Client: The target is a transposase/invertase (TIGR01784 family) from Anaeroplasma bactoclasticum.

Target sequence: MVQYTEEERKMLERYELERDARNKAELEYYTLLNAAKKEGHEEGKAEIIKSMHDFGMSIEEIAKVCKLDIDYIKEVLK

Starting minibinder: SEEEEEEEEEEFEEAVNIMANHIKRVMKKMPPEVRKIAKKMMKKFKKFAKKEDLEDVILLFVAIMKKLKKLAAELEANQ

The predicted pose of the binder on its target:
């Protein structure tokens, strides 16, 4: 029968608490990002293109990322 | 065909790389506090991109950029 010292039990409990706190923080972070993703998913193509251009993306970069025609993007940004 | 699938994967990877590189460029101009957050978001973005469709990855990218821009503006307003 294996006995654990009180110090070993305290170390294990602290490790589990730190692990659980880290996992909770990641879950909350991931949940926030998914909610932001869902909100952005309801945006139209034009709003996404305008946002990307406002962030400093070139028309060529936007076209490659979104798989859209450059002429369409130019029309949206006019 | 296998050639068409390889081309689609290359285009997907290129799109993800373009977005990731843009996050890198933007975060270099940010305060250290915001840059730490941007690094965490970039790591999650890359992990998310391996699991999701390009449309959803684009939406996440836009959300990340909006958040980073807002955080940077808040820091400037406080200085």

Consultant: All structures and binding effects here are computed estimates, with no experimental test behind them.

Client: Tell me what K44A/F61L does to affinity.

Consultant: It lowers predicted affinity. Binder position 44 gives up its salt bridge to target Glu26 and its contact with Tyr29, while the smaller Leu61 only grazes target Met52 and Met57. The binder shifts, losing packing elsewhere too, so the starting sequence stays the parent.

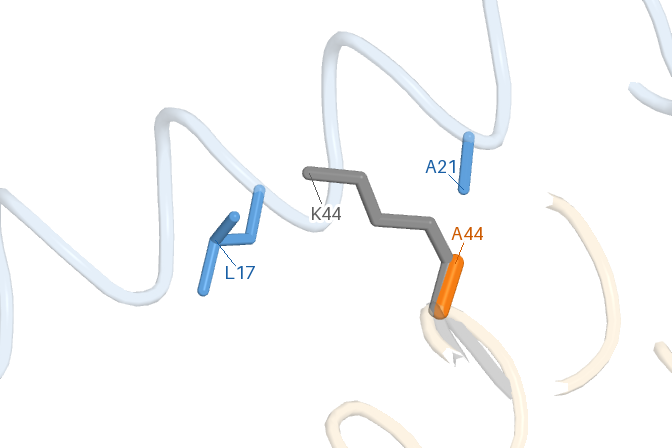
K44A near target Leu17 and Ala21, with the old binder overlaid on the new pose; close-ups show old side chains gray, new ones orange and target residues blue. In every panel, a dashed line is a polar contact in that particular model; the text follows the consensus of the predictions, so the two can differ.

Client: How should A15K/F48D/M65F rank against the parent?

Consultant: Below it in predicted binding. Binder positions 15 and 65 still meet target Val65 and Phe55, respectively, but Asp48 loses the phenylalanine's contact with target Lys37. Binder Glu11's salt bridge to target Lys67 also goes.

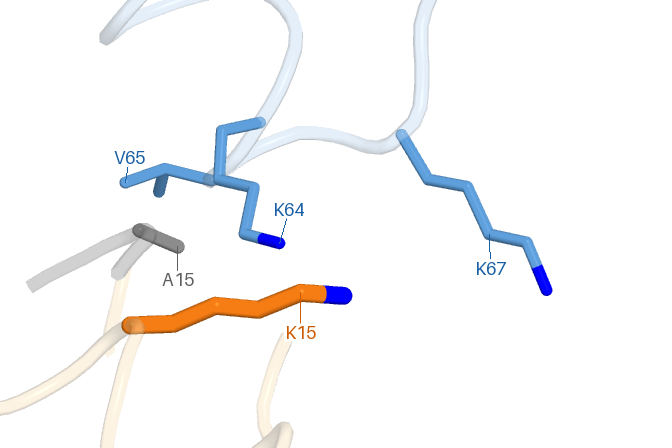
A15K beside target Lys64, Val65 and Lys67.

Client: Could A15L/M19I/H22T boost binding?

Consultant: No, the prediction is weaker binding. Binder Leu15 and Ile19 keep target Val65 covered, but Thr22 holds only target Met57, losing the histidine's contacts with Phe55 and Gly56. The binder moves, and no single replacement can be blamed.

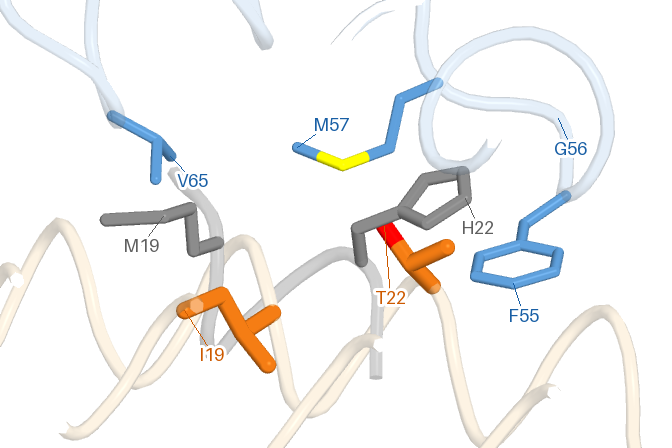
H22T and M19I with target Phe55, Gly56, Met57 and Val65.

Client: Should I expect I18M/H22F to leave binding intact, or change it?

Consultant: Expect it roughly intact, so the parent stays. Binder Met18 touches target Glu61, Lys64 and Val65 as isoleucine does. Phe22 preserves the histidine's packing without its hydrogen bond to the target's Phe55 backbone, suggesting that bond is dispensable.

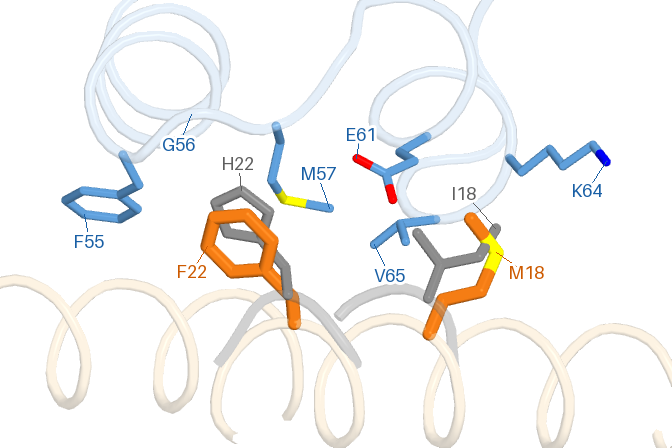
H22F and I18M with target Phe55, Met57, Glu61, Lys64 and Val65.

Client: What does I18Q/K44M/F48V do to affinity?

Consultant: Predicted affinity falls sharply, and no reliable binding arrangement emerges. Polar glutamine may suit target Val65 poorly compared with binder Ile18, but the parent's side chains facing target Glu26 and Lys37 change too.

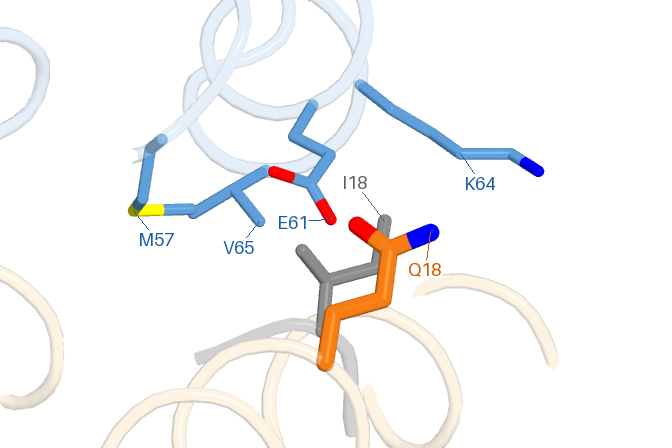
I18Q with target Met57, Glu61, Lys64 and Val65.

Client: Where should K44L/F48I/E52L rank?

Consultant: About level with the parent in predicted binding, so it isn't kept. Binder Leu44 and Ile48 rest against target Tyr29, and Leu52 reaches target Leu33. This hydrophobic packing may offset losing the salt bridge to target Glu26.

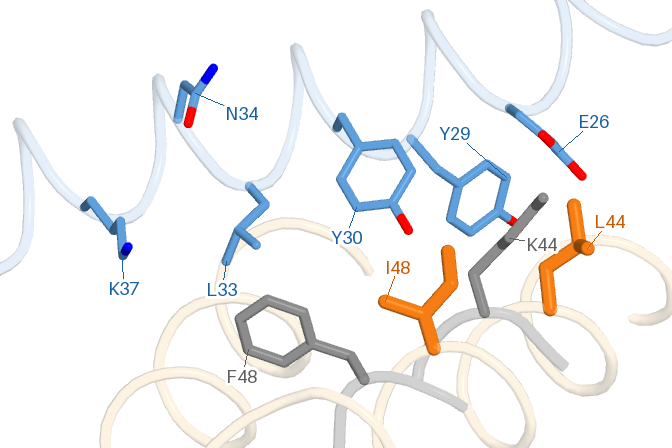
K44L and F48I near target Glu26, Tyr29, Leu33 and Lys37.

Client: Could E14W/R25Q strengthen binding?

Consultant: No, modelled binding stays level and the parent stands. The binder's salt bridges to target Lys64 and Glu61 disappear. However, binder Trp14 lies against that lysine and His22 switches its hydrogen bond to that glutamate, perhaps compensating.

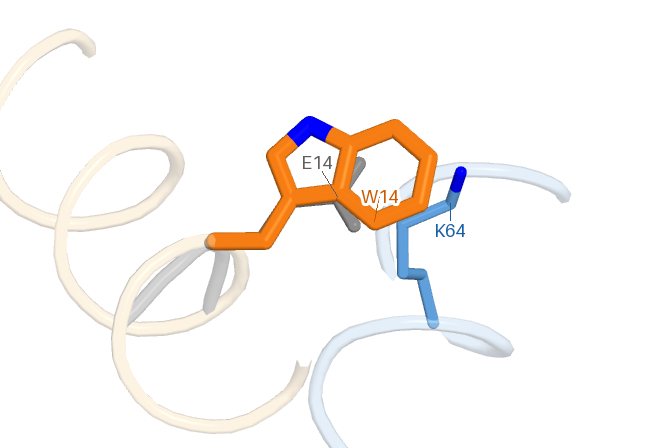
E14W beside target Lys64, with the old binder overlaid on the new pose.

Client: Would H22S/F48H/F61L change binding?

Consultant: Predicted binding is about the same, so none is carried forward. Binder Ser22 keeps only target Met57, His48 moves to target Tyr29, and Leu61 again just brushes the target methionines. New contacts from binder Val26 to target Phe55 and binder Val62 to target Ser51 may fill in.

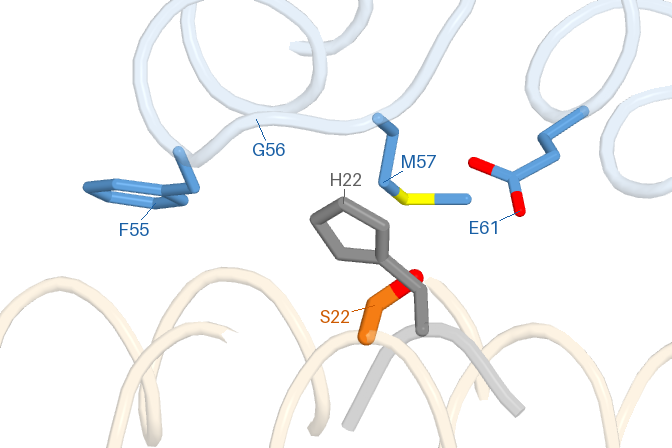
H22S near target Phe55, Gly56, Met57 and Glu61.

Client: Tell me how K44R/L54M/K66H affects affinity.

Consultant: It leaves computed affinity essentially unchanged, and the parent remains. Binder Arg44 fails to keep the salt bridge to target Glu26, again suggesting it is optional. Binder Met54 stays marginal, and His66 takes over the lysine's contact with target Phe55.

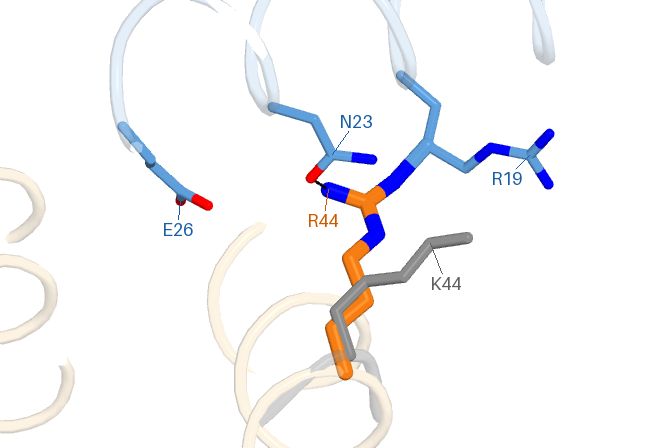
K44R near target Arg19, Asn23 and Glu26, with the old binder overlaid on the new pose.

Client: How does I18L/E55Q/I58F compare with the parent?

Consultant: It ranks lower in predicted binding. Binder Phe58 adds target Lys45 and Ile48 to its neighbors, Leu18 trades target Lys64 for Met57, and Gln55 makes no lasting contact. The binder is displaced and loses its salt bridge to target Lys67, possibly because the ring is too bulky.

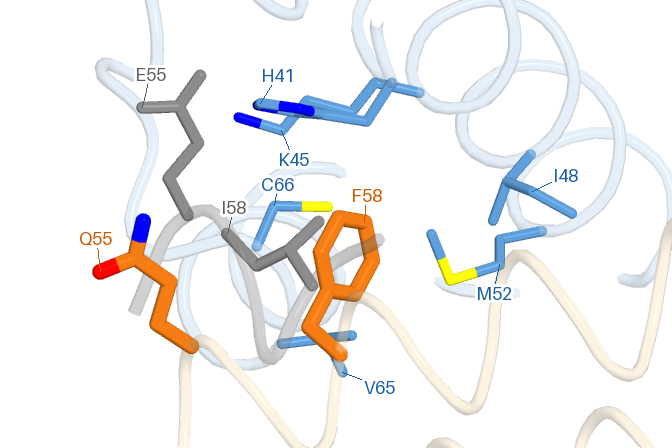
I58F and E55Q among target His41, Lys45, Ile48, Met52, Val65 and Cys66.

Client: Might E14K/R25W/L60Y improve binding?

Consultant: No, binding is predicted to weaken, with no dependable placement of the binder. The replacements remove its salt-bridge partners for target Lys64 and Glu61, and enlarge the side chain facing target Leu33. Binder Lys14 might also repel target Lys64.

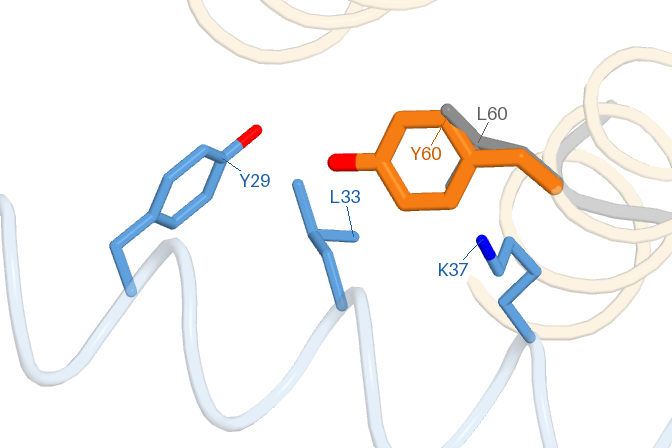
L60Y near target Tyr29, Leu33 and Lys37, overlaid on the parent's pose.

Client: Should I expect M41E/A63K to preserve binding, or change it?

Consultant: Expect a change for the better, making this design the parent. Neither new side chain holds the target steadily, and binder position 41 loses target Tyr29. Binder Lys66 gains a salt bridge to target Glu47, so the benefit may be indirect.

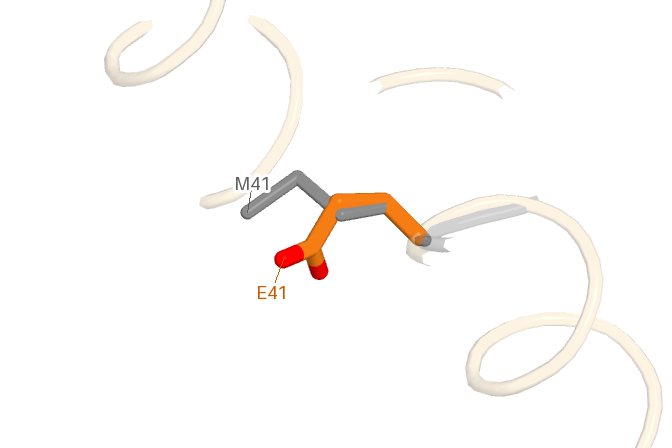
M41E, with the old binder overlaid on the new pose and no target residue close enough to draw.

Client: What does A15S/R25A/I58L do to affinity?

Consultant: It lowers predicted affinity. Binder Ser15 still touches target Val65, but Ala25 cannot pair with target Glu61, and Leu58 loses target Ile48. The salt bridge to target Glu47 also goes. Isoleucine's shape may fit position 58 better, though this design doesn't isolate that.

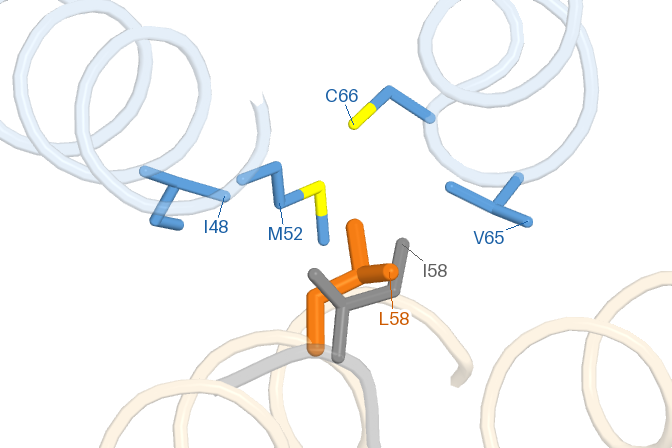
I58L among target Ile48, Met52, Val65 and Cys66, with the old binder overlaid on the new pose.

Client: How should E14S/E55L/F61M rank?

Consultant: Below the parent in modelled binding. Binder Ser14 drops the salt bridge to target Lys64, and Leu55 loses the contact with target Lys37. Binder Met61 still meets target Met52 and Met57, but the binder settles in a different position.

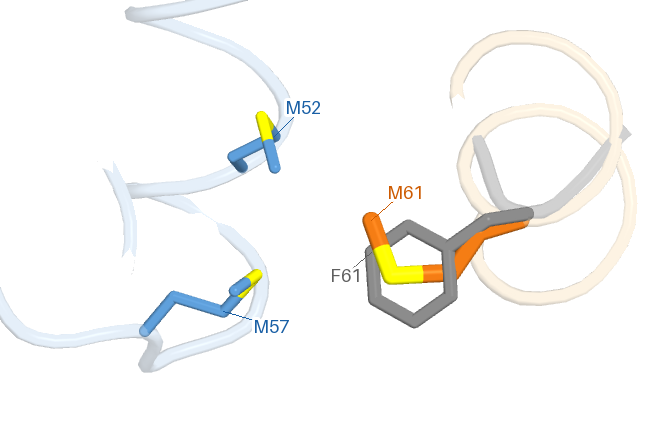
F61M beside target Met52 and Met57, with the old binder overlaid on the new pose.

Client: Could H22V/K66M boost binding?

Consultant: No, predicted binding stays level, so the parent holds. Binder Val22 keeps only target Met57, and Met66 retains target Phe55 without the Glu47 salt bridge. The binder shifts, and its Arg25 gains a hydrogen bond to the target's Gly56 backbone, perhaps offsetting those losses.

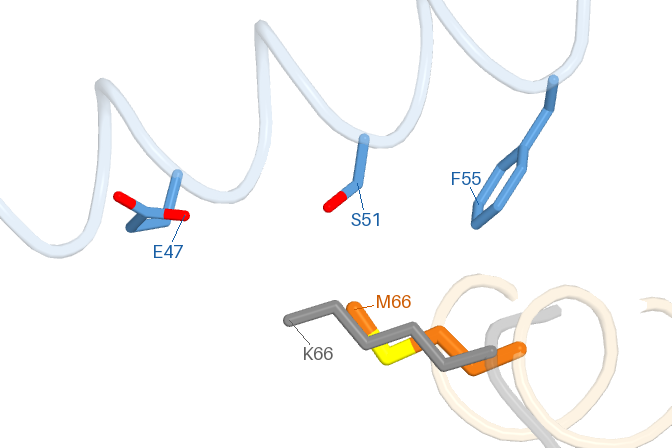
K66M near target Glu47, Ser51 and Phe55.

Client: Would E11K/K70R/L75V leave binding intact, or change it?

Consultant: Predicted binding improves, and this design becomes the parent. Binder Lys11 gives up the salt bridge to target Lys67, but binder Glu8 takes it over, and Phe61 gains target Phe55. Binder positions 70 and 75 have no stable contact before or after, so the cause is uncertain.

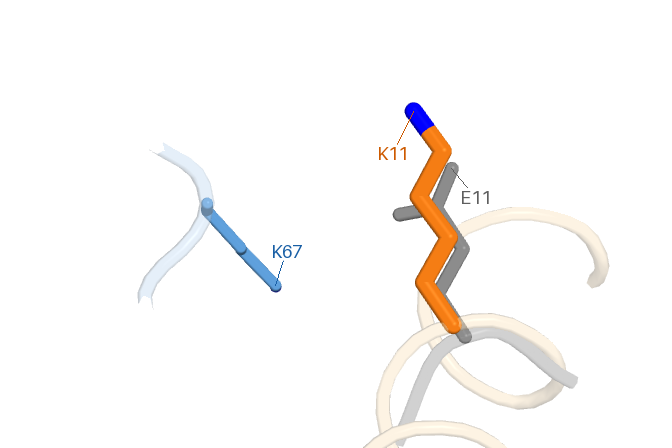
E11K beside target Lys67.

Client: Tell me what E14R/K69F does to affinity.

Consultant: It greatly lowers predicted affinity. Binder Arg14 puts a positive charge where glutamate pairs with target Lys64. Binder Phe69 touches target Phe55 as the lysine does, but the binder moves and its Phe61 and Val62 lose that ring. Repulsion, crowding or both could contribute.

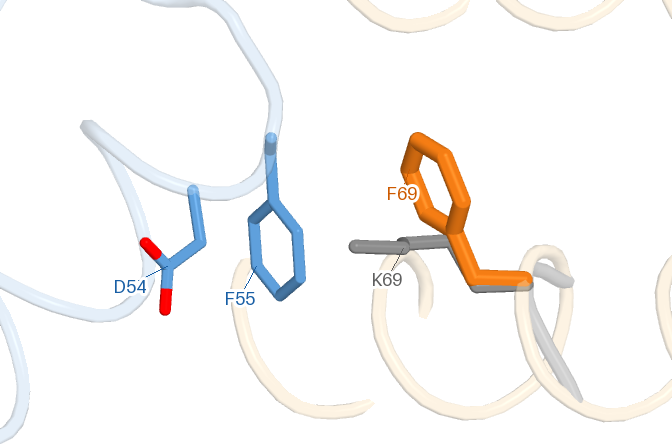
K69F near target Asp54 and Phe55.

Client: Where does E2S/H22N/K69M rank?

Consultant: Above the parent in predicted binding, so it takes over. Binder Met69 offers target Phe55 a flexible, nonpolar partner, plausibly a better match than lysine. Binder Asn22 keeps only target Met57, while Arg25 leaves target Glu61 to take over the histidine's hydrogen bond to the Phe55 backbone. Binder position 2 remains out of contact, and individual contributions are unresolved.

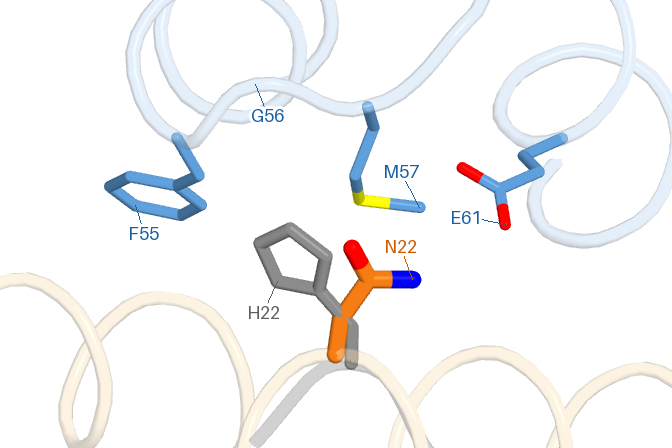
H22N near target Phe55, Gly56, Met57 and Glu61.

Client: Could E55I/F61D strengthen binding?

Consultant: No, predicted binding is far weaker, and no trustworthy complex emerges. Binder Glu55 only skims target His41, whereas binder Phe61 nestles among target Met52, Phe55 and Met57. Putting a charge into that hydrophobic patch is the likelier cause.

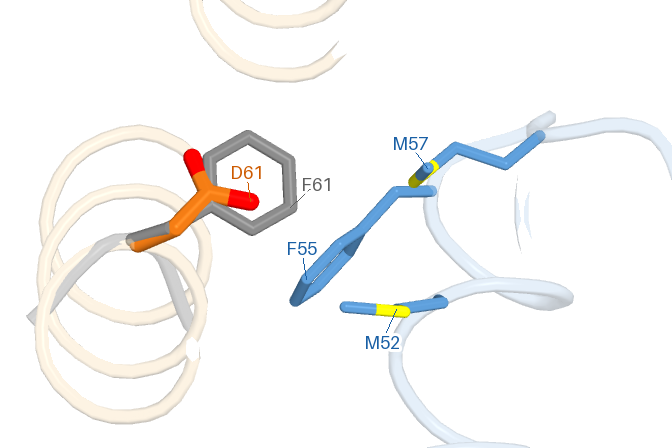
F61D among target Met52, Phe55 and Met57, overlaid on the parent's pose.

Client: Which design is best overall?

Consultant: The one combining M41E/A63K, E11K/K70R/L75V and E2S/H22N/K69M. Its predicted binding is far better than the start's, with a confidently modelled interface.

Final sequence: SSEEEEEEEEKFEEAVNIMANNIKRVMKKMPPEVRKIAKKEMKKFKKFAKKEDLEDVILLFVKIMKKLMRLAAEVEANQ

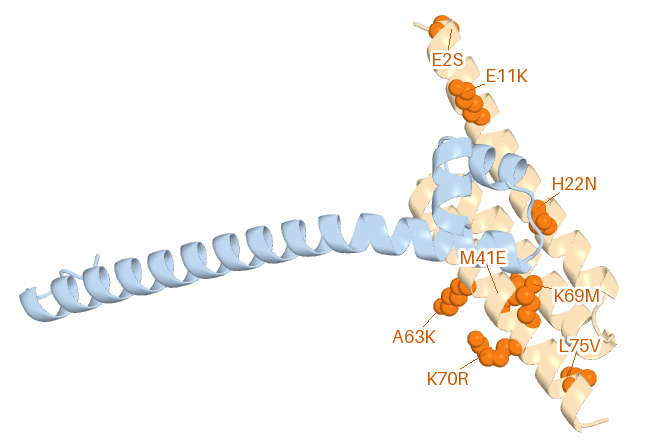
The final complex, with the target pale blue, the binder pale orange and side chains differing from the start as orange spheres.

Client: What does this target want from a binder?

Consultant: The predictions favor hydrophobic coverage from the binder's first and third helices. Binder Phe61, Val62, Met65, Lys66 and Met69 surround target Phe55, with Phe61 also covering target Met52 and Met57. Binder Ala15, Ile18, Met19 and Ile58 enclose target Val65, while Ile58 and Leu59 meet target Ile48. Small alanine at 15, isoleucine or methionine at 18, and isoleucine at 58 look preferable.

Around this core, the favored design pairs binder Glu8, Glu14 and Lys66 with target Lys67, Lys64 and Glu47, respectively, and binder Arg25 bonds to the target's backbone. Binder positions 22, 44 and 48 tolerate several kinds of side chain.

The predictions argue against a negative charge at binder position 61, a positive one at 14, glutamine at 18, and bulky rings at 58 or 69. Each warning is an inference, since every design combines several replacements.